Biochemist: The target is a DUF1836 domain-containing protein from Paenibacillus.

Target sequence: MSSYERINRQVRDMVTYSLSRFELANVLLSLCGKGEKSPSDILFGAWIRADGSADPERLPPGPLPSIAEKLMRCGVRKGFSLHEISDLGKLLEFSTLSASAMQNWVKRDFKPYFECPGAGKKYSFDQTALLLMIDDLKANLDFDSIRRLFAILFQSAGLSPLSVFAFYSGMYEELNRQQAWDSLNTELLEKTVREQAAKTANAVPDLTADQREAVRNFLFVAVISVQAAKLQALARRYCQATLYRRNF

Starting minibinder: SDPALAQAFYLKYLSRDFKADLQAAIELGKEESFEISAEELRNILRNIMKHHGHEFDAALADGFIRVVMR

This is the structural model for those sequences.
Amino acid sequence: MSSYERINRQVRDMVTYSLSRFELANVLLSLCGKGEKSPSDILFGAWIRADGSADPERLPPGPLPSIAEKLMRCGVRKGFSLHEISDLGKLLEFSTLSASAMQNWVKRDFKPYFECPGAGKKYSFDQTALLLMIDDLKANLDFDSIRRLFAILFQSAGLSPLSVFAFYSGMYEELNRQQAWDSLNTELLEKTVREQAAKTANAVPDLTADQREAVRNFLFVAVISVQAAKLQALARRYCQATLYRRNF
Amino acid sequence: SDPALAQAFYLKYLSRDFKADLQAAIELGKEESFEISAEELRNILRNIMKHHGHEFDAALADGFIRVVMR
């Protein structure tokens, strides 16, 4: 067995902490007093599942990130600083959310959505969800398109950004369970995702027909954008791995 | 001791992204040669730590390296 094979086995056995978008959405909902599980229960479940093992005899996992500890101790909180949201992004699978990018979004590109009275620089859970959604969508949509969709969903239809983030995050996990992304047939993939978006949008109460269509189409675009982020993260990782091994 | 140093390395540096970066670098190296030296692994760790904004701690890294290369 090569030294590479020995090391690779040791690295693979390391347990690290990661959240799906749906798990993060449920943590945020629980902090708002919604949902059935505490933030601690959700975060603990994510920890056990993070490396695909349920074996209690494994080596202890790596350190619990300080933001995760803070969330586990937290009952009800008012919101997060941008630094804290950046730390949440570091837990989120295949995310590259940065504090500097978010500063530009709150100060310039999406300013009306992030105006806060007073001196406190804590962003609400809905505002946190907006930042997470901007990050998901920006790879595929320009900011003008994102602002127009946000106006329809969050101003005209009056939906909660956190609810919408939870909707498409849950869709993404369901599509993963169905193995929808394994299809090389683009038309079948489109049909599958469109059907799931329709199912999700139809469960939302008190929408006009036009609003329901807008929600359905937004959910389609958002969940596809999450899958695109996964592929971008893979490409980025292999570029960096090449560089890590060179120029010693 | 080496197990204590490797544990300290875990506590200081291990994250989802750090693990993924190390794993990818190891996988690529496996395709290019049969063996890796401790010096090569040390340089891979230094480069990953630099990318993540960490200061390189030679004692922790070398303890970790000795444990994983056993």

Structural biologist: All structures and outcomes here are computed rather than measured, with each effect judged by comparing the scores of predicted interfaces.

Biochemist: How does the binder fare with Leu11Pro and Leu14Tyr?

Structural biologist: That mutant comes out far behind the start in the prediction. Originally, Leu11 in helix 1 rests against target Pro63, and loop residue Leu14 against target Met14 and Thr16. The mutant cannot be placed reliably. Proline may disrupt the helix, or tyrosine may crowd its neighbours.

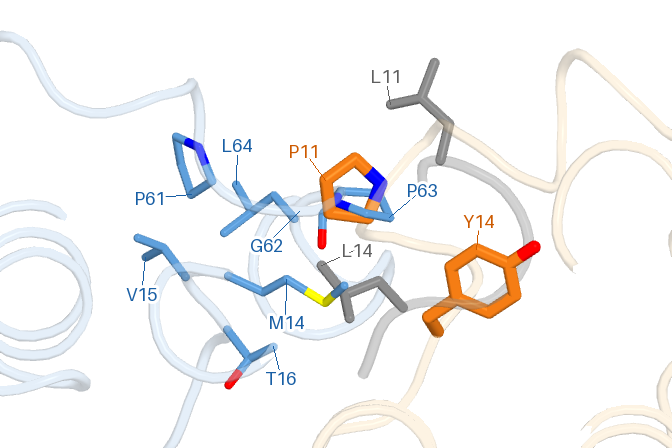
Leu11Pro and Leu14Tyr overlaid on the earlier pose, with old side chains gray, new ones orange, and target residues, including Met14, Thr16 and Pro63, blue. The close-ups each come from a single predicted structure, whose polar contacts are dashed; the text counts only contacts that most of the models share.

Biochemist: What about Ile26Leu?

Structural biologist: Predicted binding is much stronger, making this the current lead. Both side chains sit in helix 2 against target Tyr4, Ile7 and Asn8. Binder Gln23 takes over from Glu27 in hydrogen bonding to target Asn8, and binder Tyr10 gains a bond to the backbone of target Val15. Leucine branches farther from the backbone, which may suit both the helix and this patch.

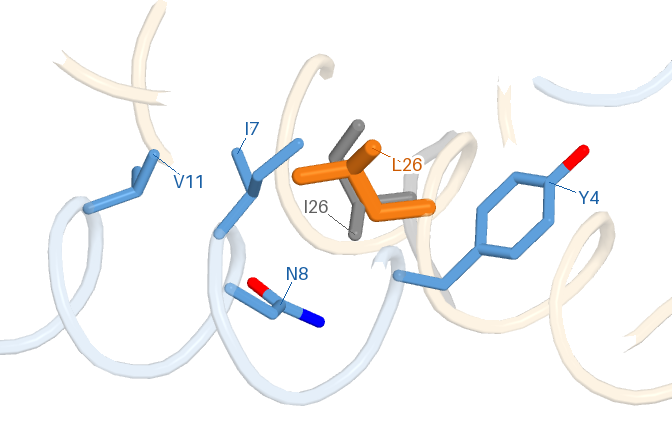
Ile26Leu beside target Tyr4, Ile7, Asn8 and Val11.

Biochemist: And Tyr10Gln?

Structural biologist: It is inferior to the current lead by the score. In helix 1, glutamine keeps the hydrogen bond to target Val15 and the contact with Met14, but loses the ring's packing against target Pro61 and Gly62. Nonpolar surface seems to matter here.

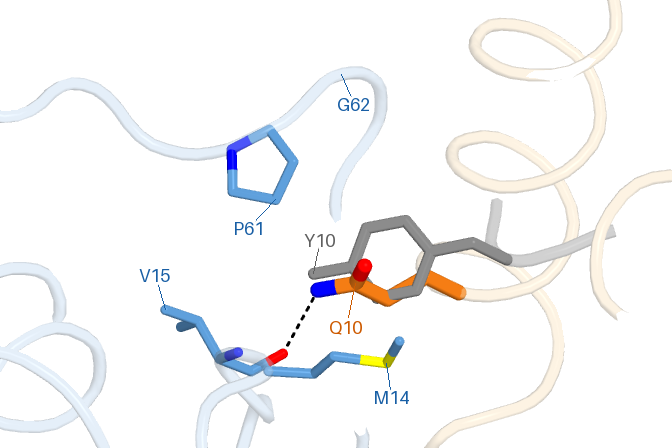
Tyr10Gln with target Met14, Val15, Pro61 and Gly62.

Biochemist: What happens with Gly29Met and Asn43His?

Structural biologist: Predicted binding is much weaker. Gly29 in helix 2 only grazes target Tyr4 and Arg245, whereas methionine presses against both. In helix 3, histidine trades asparagine's hydrogen bond to target Asn247 for one to the Arg246 backbone, and also meets Arg245. Binder Gln23 loses target Asn8, so the added bulk may shift the binder, though neither change is isolated.

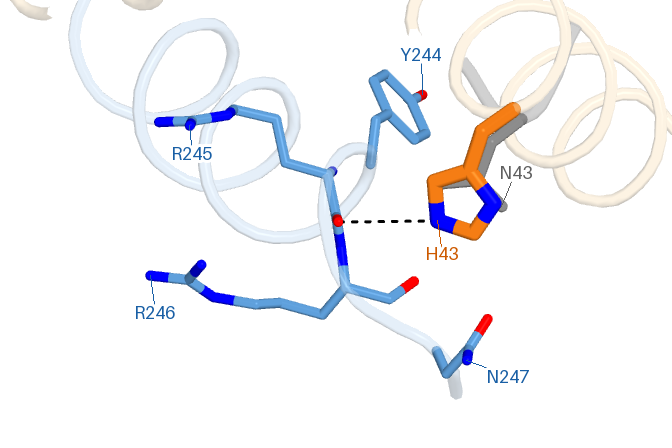
Asn43His near target Arg245, Arg246 and Asn247.

Biochemist: How does Val68Gln compare?

Structural biologist: It falls far behind in the prediction. In the current lead, this helix 4 valine touches target Ile7, while its backbone hydrogen bonds to target Gln10. No dependable arrangement emerges for the mutant, but a longer, polar side chain plausibly suits that hydrophobic contact poorly.

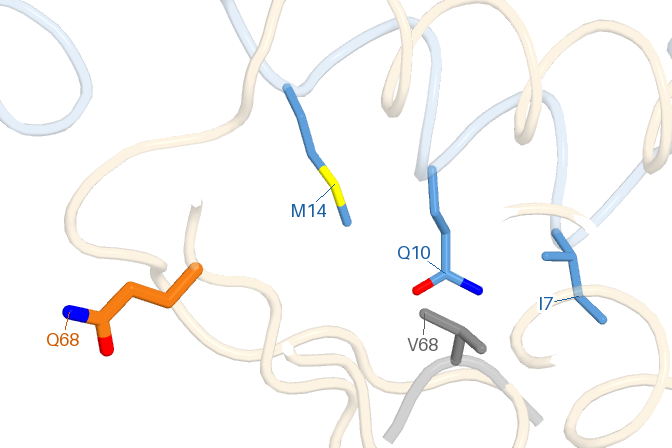
Val68Gln superimposed on the earlier pose, with target Ile7, Gln10 and Met14.

Biochemist: What do Leu28Tyr and Asn47Thr do?

Structural biologist: By the score, the pair is greatly inferior. Tyrosine in helix 2 meets target Tyr238 and Ala241, as leucine does. Threonine in helix 3 stays against target Tyr244 but lacks asparagine's hydrogen bonds to the Tyr244 and Arg246 backbones, perhaps because it is too short. Binder Arg16 also gives up its bonds to the target backbone, pairing with target Glu93 while nearing the like charge of target Arg49. Either change could be responsible.

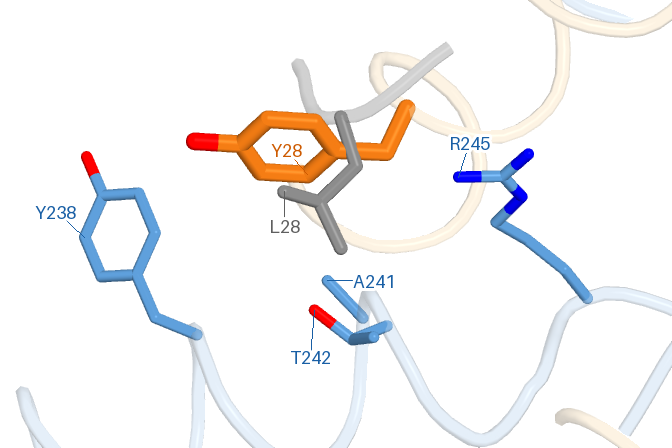
Leu28Tyr beside target Tyr238 and Ala241.

Biochemist: And Lys19Met with Glu32Asp?

Structural biologist: Expected binding is far weaker. Both positions lie in helix 2. Lys19 runs along target Val11, Arg12 and Thr16 and hydrogen bonds to the Arg12 and Met14 backbones, while Glu32 forms a salt bridge with target Arg245. The mutant's placement is uncertain, but methionine's side chain cannot donate those bonds, and aspartate may not reach the arginine.

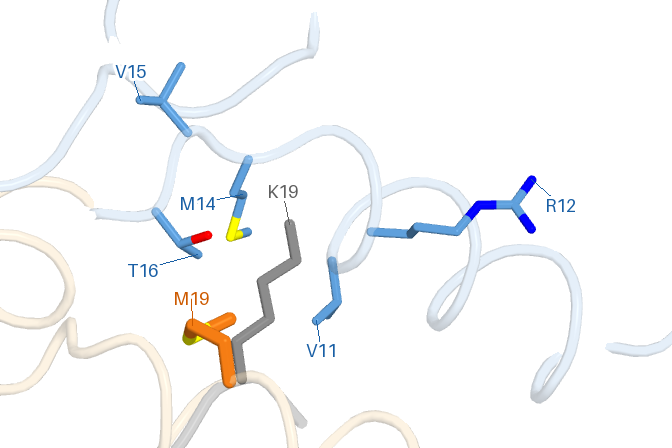
Lys19Met among target Val11, Arg12, Met14 and Thr16.

Biochemist: Where does Phe34Gln land?

Structural biologist: About level in the prediction, so the current lead keeps phenylalanine. This loop residue loses its packing against target Ser2 but retains a backbone-to-backbone hydrogen bond with Ser3, suggesting that the main chain matters more than the ring.

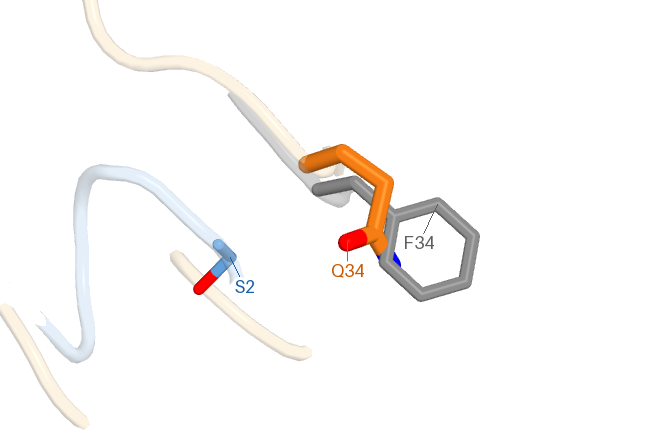
Phe34Gln next to target Ser2.

Biochemist: What about Leu11Val plus Glu40Ile?

Structural biologist: This mutant is far inferior by the score. In the current lead, Leu11 contacts target Gly62 and Pro63. Glu40 in helix 3 hydrogen bonds to target Tyr4 and pairs with the charge of Arg245. Valine has less reach, and isoleucine can make neither polar interaction. Both explanations are tentative, since the modelled complex is unreliable.

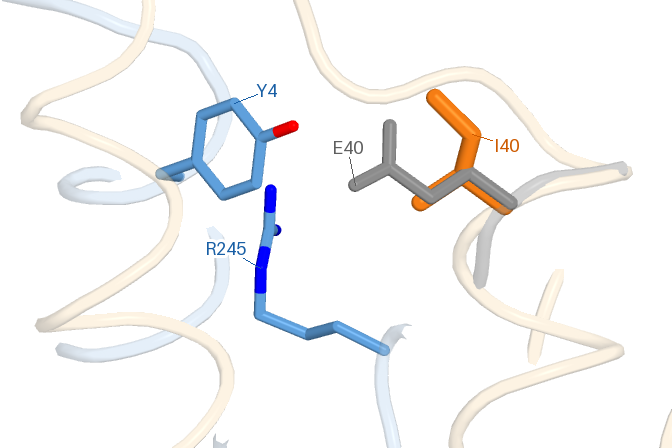
Glu40Ile overlaid on the earlier pose, with target Tyr4 and Arg245.

Biochemist: How do Arg16Lys and His51Thr fare?

Structural biologist: They come out ahead in the prediction, and both enter the current lead. In helix 2, lysine keeps arginine's contact with target Ser18 and its hydrogen bonds to the Lys90 and Leu92 backbones. It loses the bond to target Leu91 but now nestles against Leu91 and Leu92. Threonine in helix 3 retains target Tyr244 and lets go of Gln240. Lysine's added packing may explain the gain, though the changes are not separated.

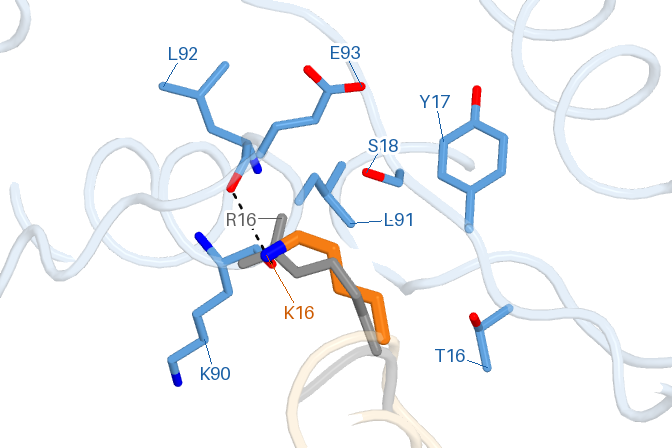
Arg16Lys with target Ser18, Lys90, Leu91 and Leu92.

Biochemist: And Tyr10Ile with Ser15Thr?

Structural biologist: The mutant is superior by the score and becomes the current lead. Isoleucine exchanges tyrosine's contacts with target Val15 for packing against Met14, Leu59 and Pro60. In the binder's loop, Ser15 only skims target Thr16, whereas threonine meets target Pro63. Binder Gln7 and Leu11 also settle against target Pro60. Together, the changes appear to fit this nonpolar target loop better.

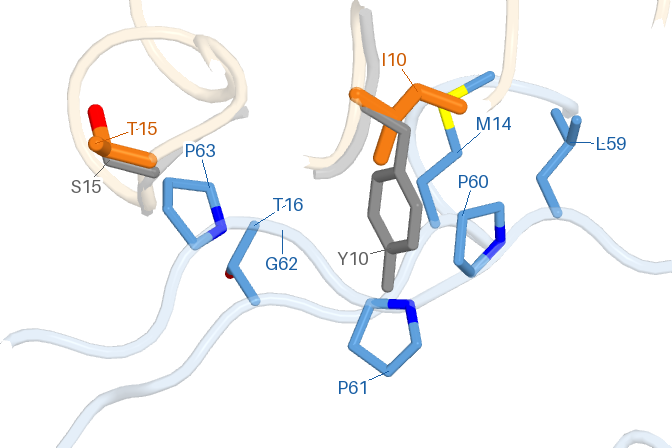
Tyr10Ile and Ser15Thr near target Met14, Leu59, Pro60 and Pro63.

Biochemist: What comes of Ala20Arg and Glu27Ala?

Structural biologist: Much weaker predicted binding. These helix 2 contacts explain little: position 20 touches target Arg237 either way, and position 27 remains marginal near target Asn8. Placing arginine against arginine may cause repulsion. Farther off, binder Ile10 loses target Leu59 and Pro60.

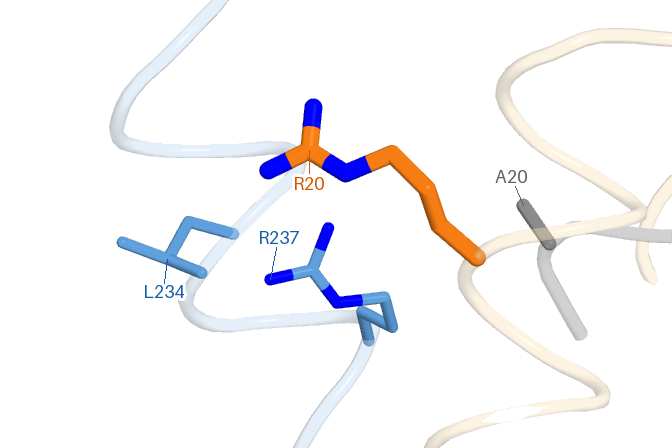
Ala20Arg beside target Leu234 and Arg237.

Biochemist: How about Ile44Met with Arg70Glu?

Structural biologist: The prediction puts it far behind. Methionine in helix 3 lies against target Arg245, like isoleucine. The terminal Arg70 hardly reaches target Arg6, and glutamate finds no lasting partner. The local contacts leave the drop unexplained, although binder Gln7 and Ile10 both part from target Pro60.

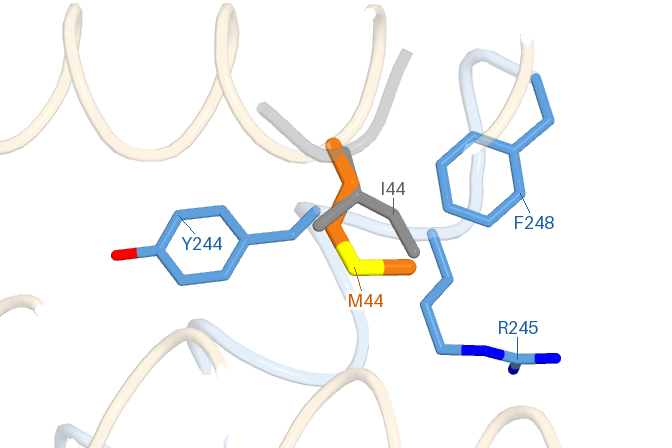
Ile44Met with target Tyr244, Arg245 and Phe248.

Biochemist: What does Lys30Arg do?

Structural biologist: The score is essentially unchanged, and lysine stays. Arginine in helix 2 still lies against target Tyr4 and Glu5 but lacks the salt bridge to Glu5, suggesting that this bridge is dispensable.

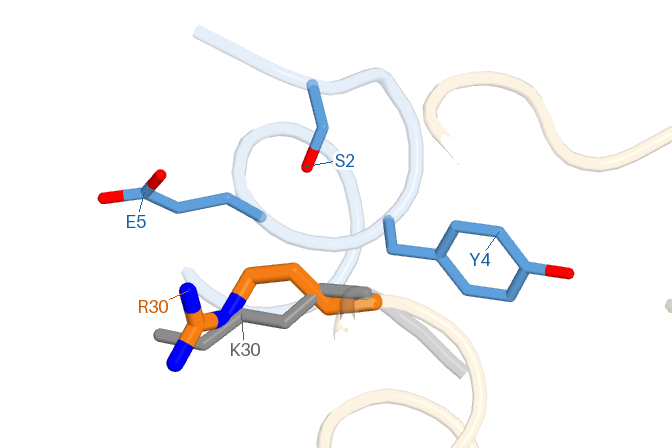
Lys30Arg near target Tyr4 and Glu5.

Biochemist: And Ile10Gln with Thr51His?

Structural biologist: Predicted binding is weaker than for the current lead. Histidine regains target Gln240, while glutamine keeps target Met14 but loses Leu59 and Pro60. That echoes Tyr10Gln and fits a preference for a hydrophobic residue at position 10, though histidine may contribute.

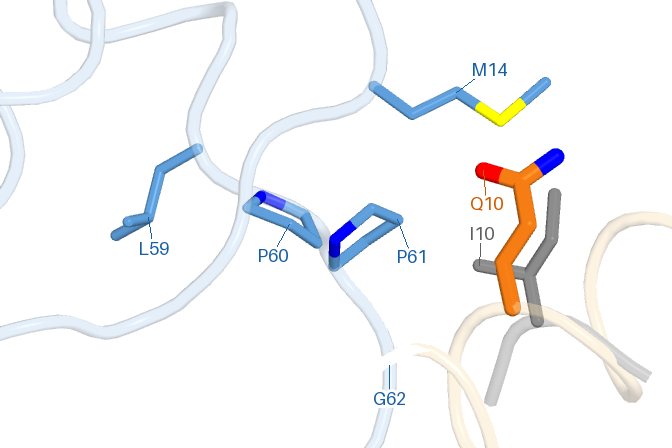
Ile10Gln beside target Met14, Leu59 and Pro60.

Biochemist: Which design ranks highest overall?

Structural biologist: The one carrying Tyr10Ile, Ser15Thr, Arg16Lys, Ile26Leu and His51Thr. It is far superior to the start by the score, and its interface is confidently predicted.

Its sequence: SDPALAQAFILKYLTKDFKADLQAALELGKEESFEISAEELRNILRNIMKTHGHEFDAALADGFIRVVMR

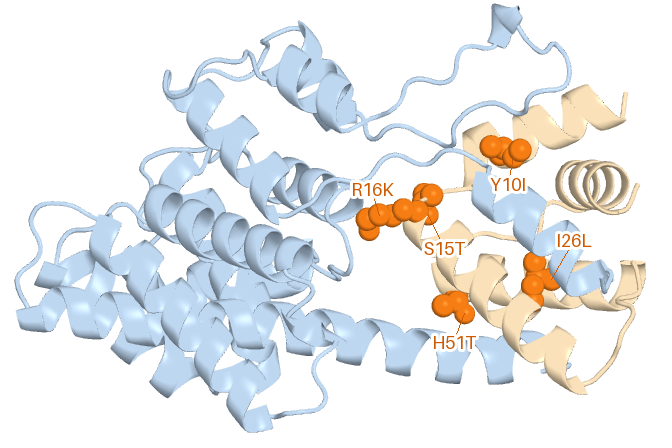
The whole final complex, with the target pale blue, the binder pale orange, and side chains that differ from the start as orange spheres.

Biochemist: So what does this target want from a binder?

Structural biologist: The predictions favor leucine over isoleucine at binder position 26, facing target Ile7 and Asn8, and valine over glutamine at 68. They also favor a hydrophobic residue at 10, near target Met14 and the Pro60 loop.

Paired changes give less certain support to binder Thr15 and Thr51, to lysines at 16 and 19 and asparagine at 47 for bonding to the target backbone, and to glutamates at 32 and 40 facing target Arg245. They also suggest keeping binder Leu11, Leu14, Leu28 and Ile44 for packing. Binder position 30 tolerates arginine, and 34 tolerates glutamine.

The predictions argue against glutamine at binder positions 10 and 68 and, more tentatively, against proline in helix 1, extra bulk at 29 and 43, and a positive charge at 20 opposite target Arg237.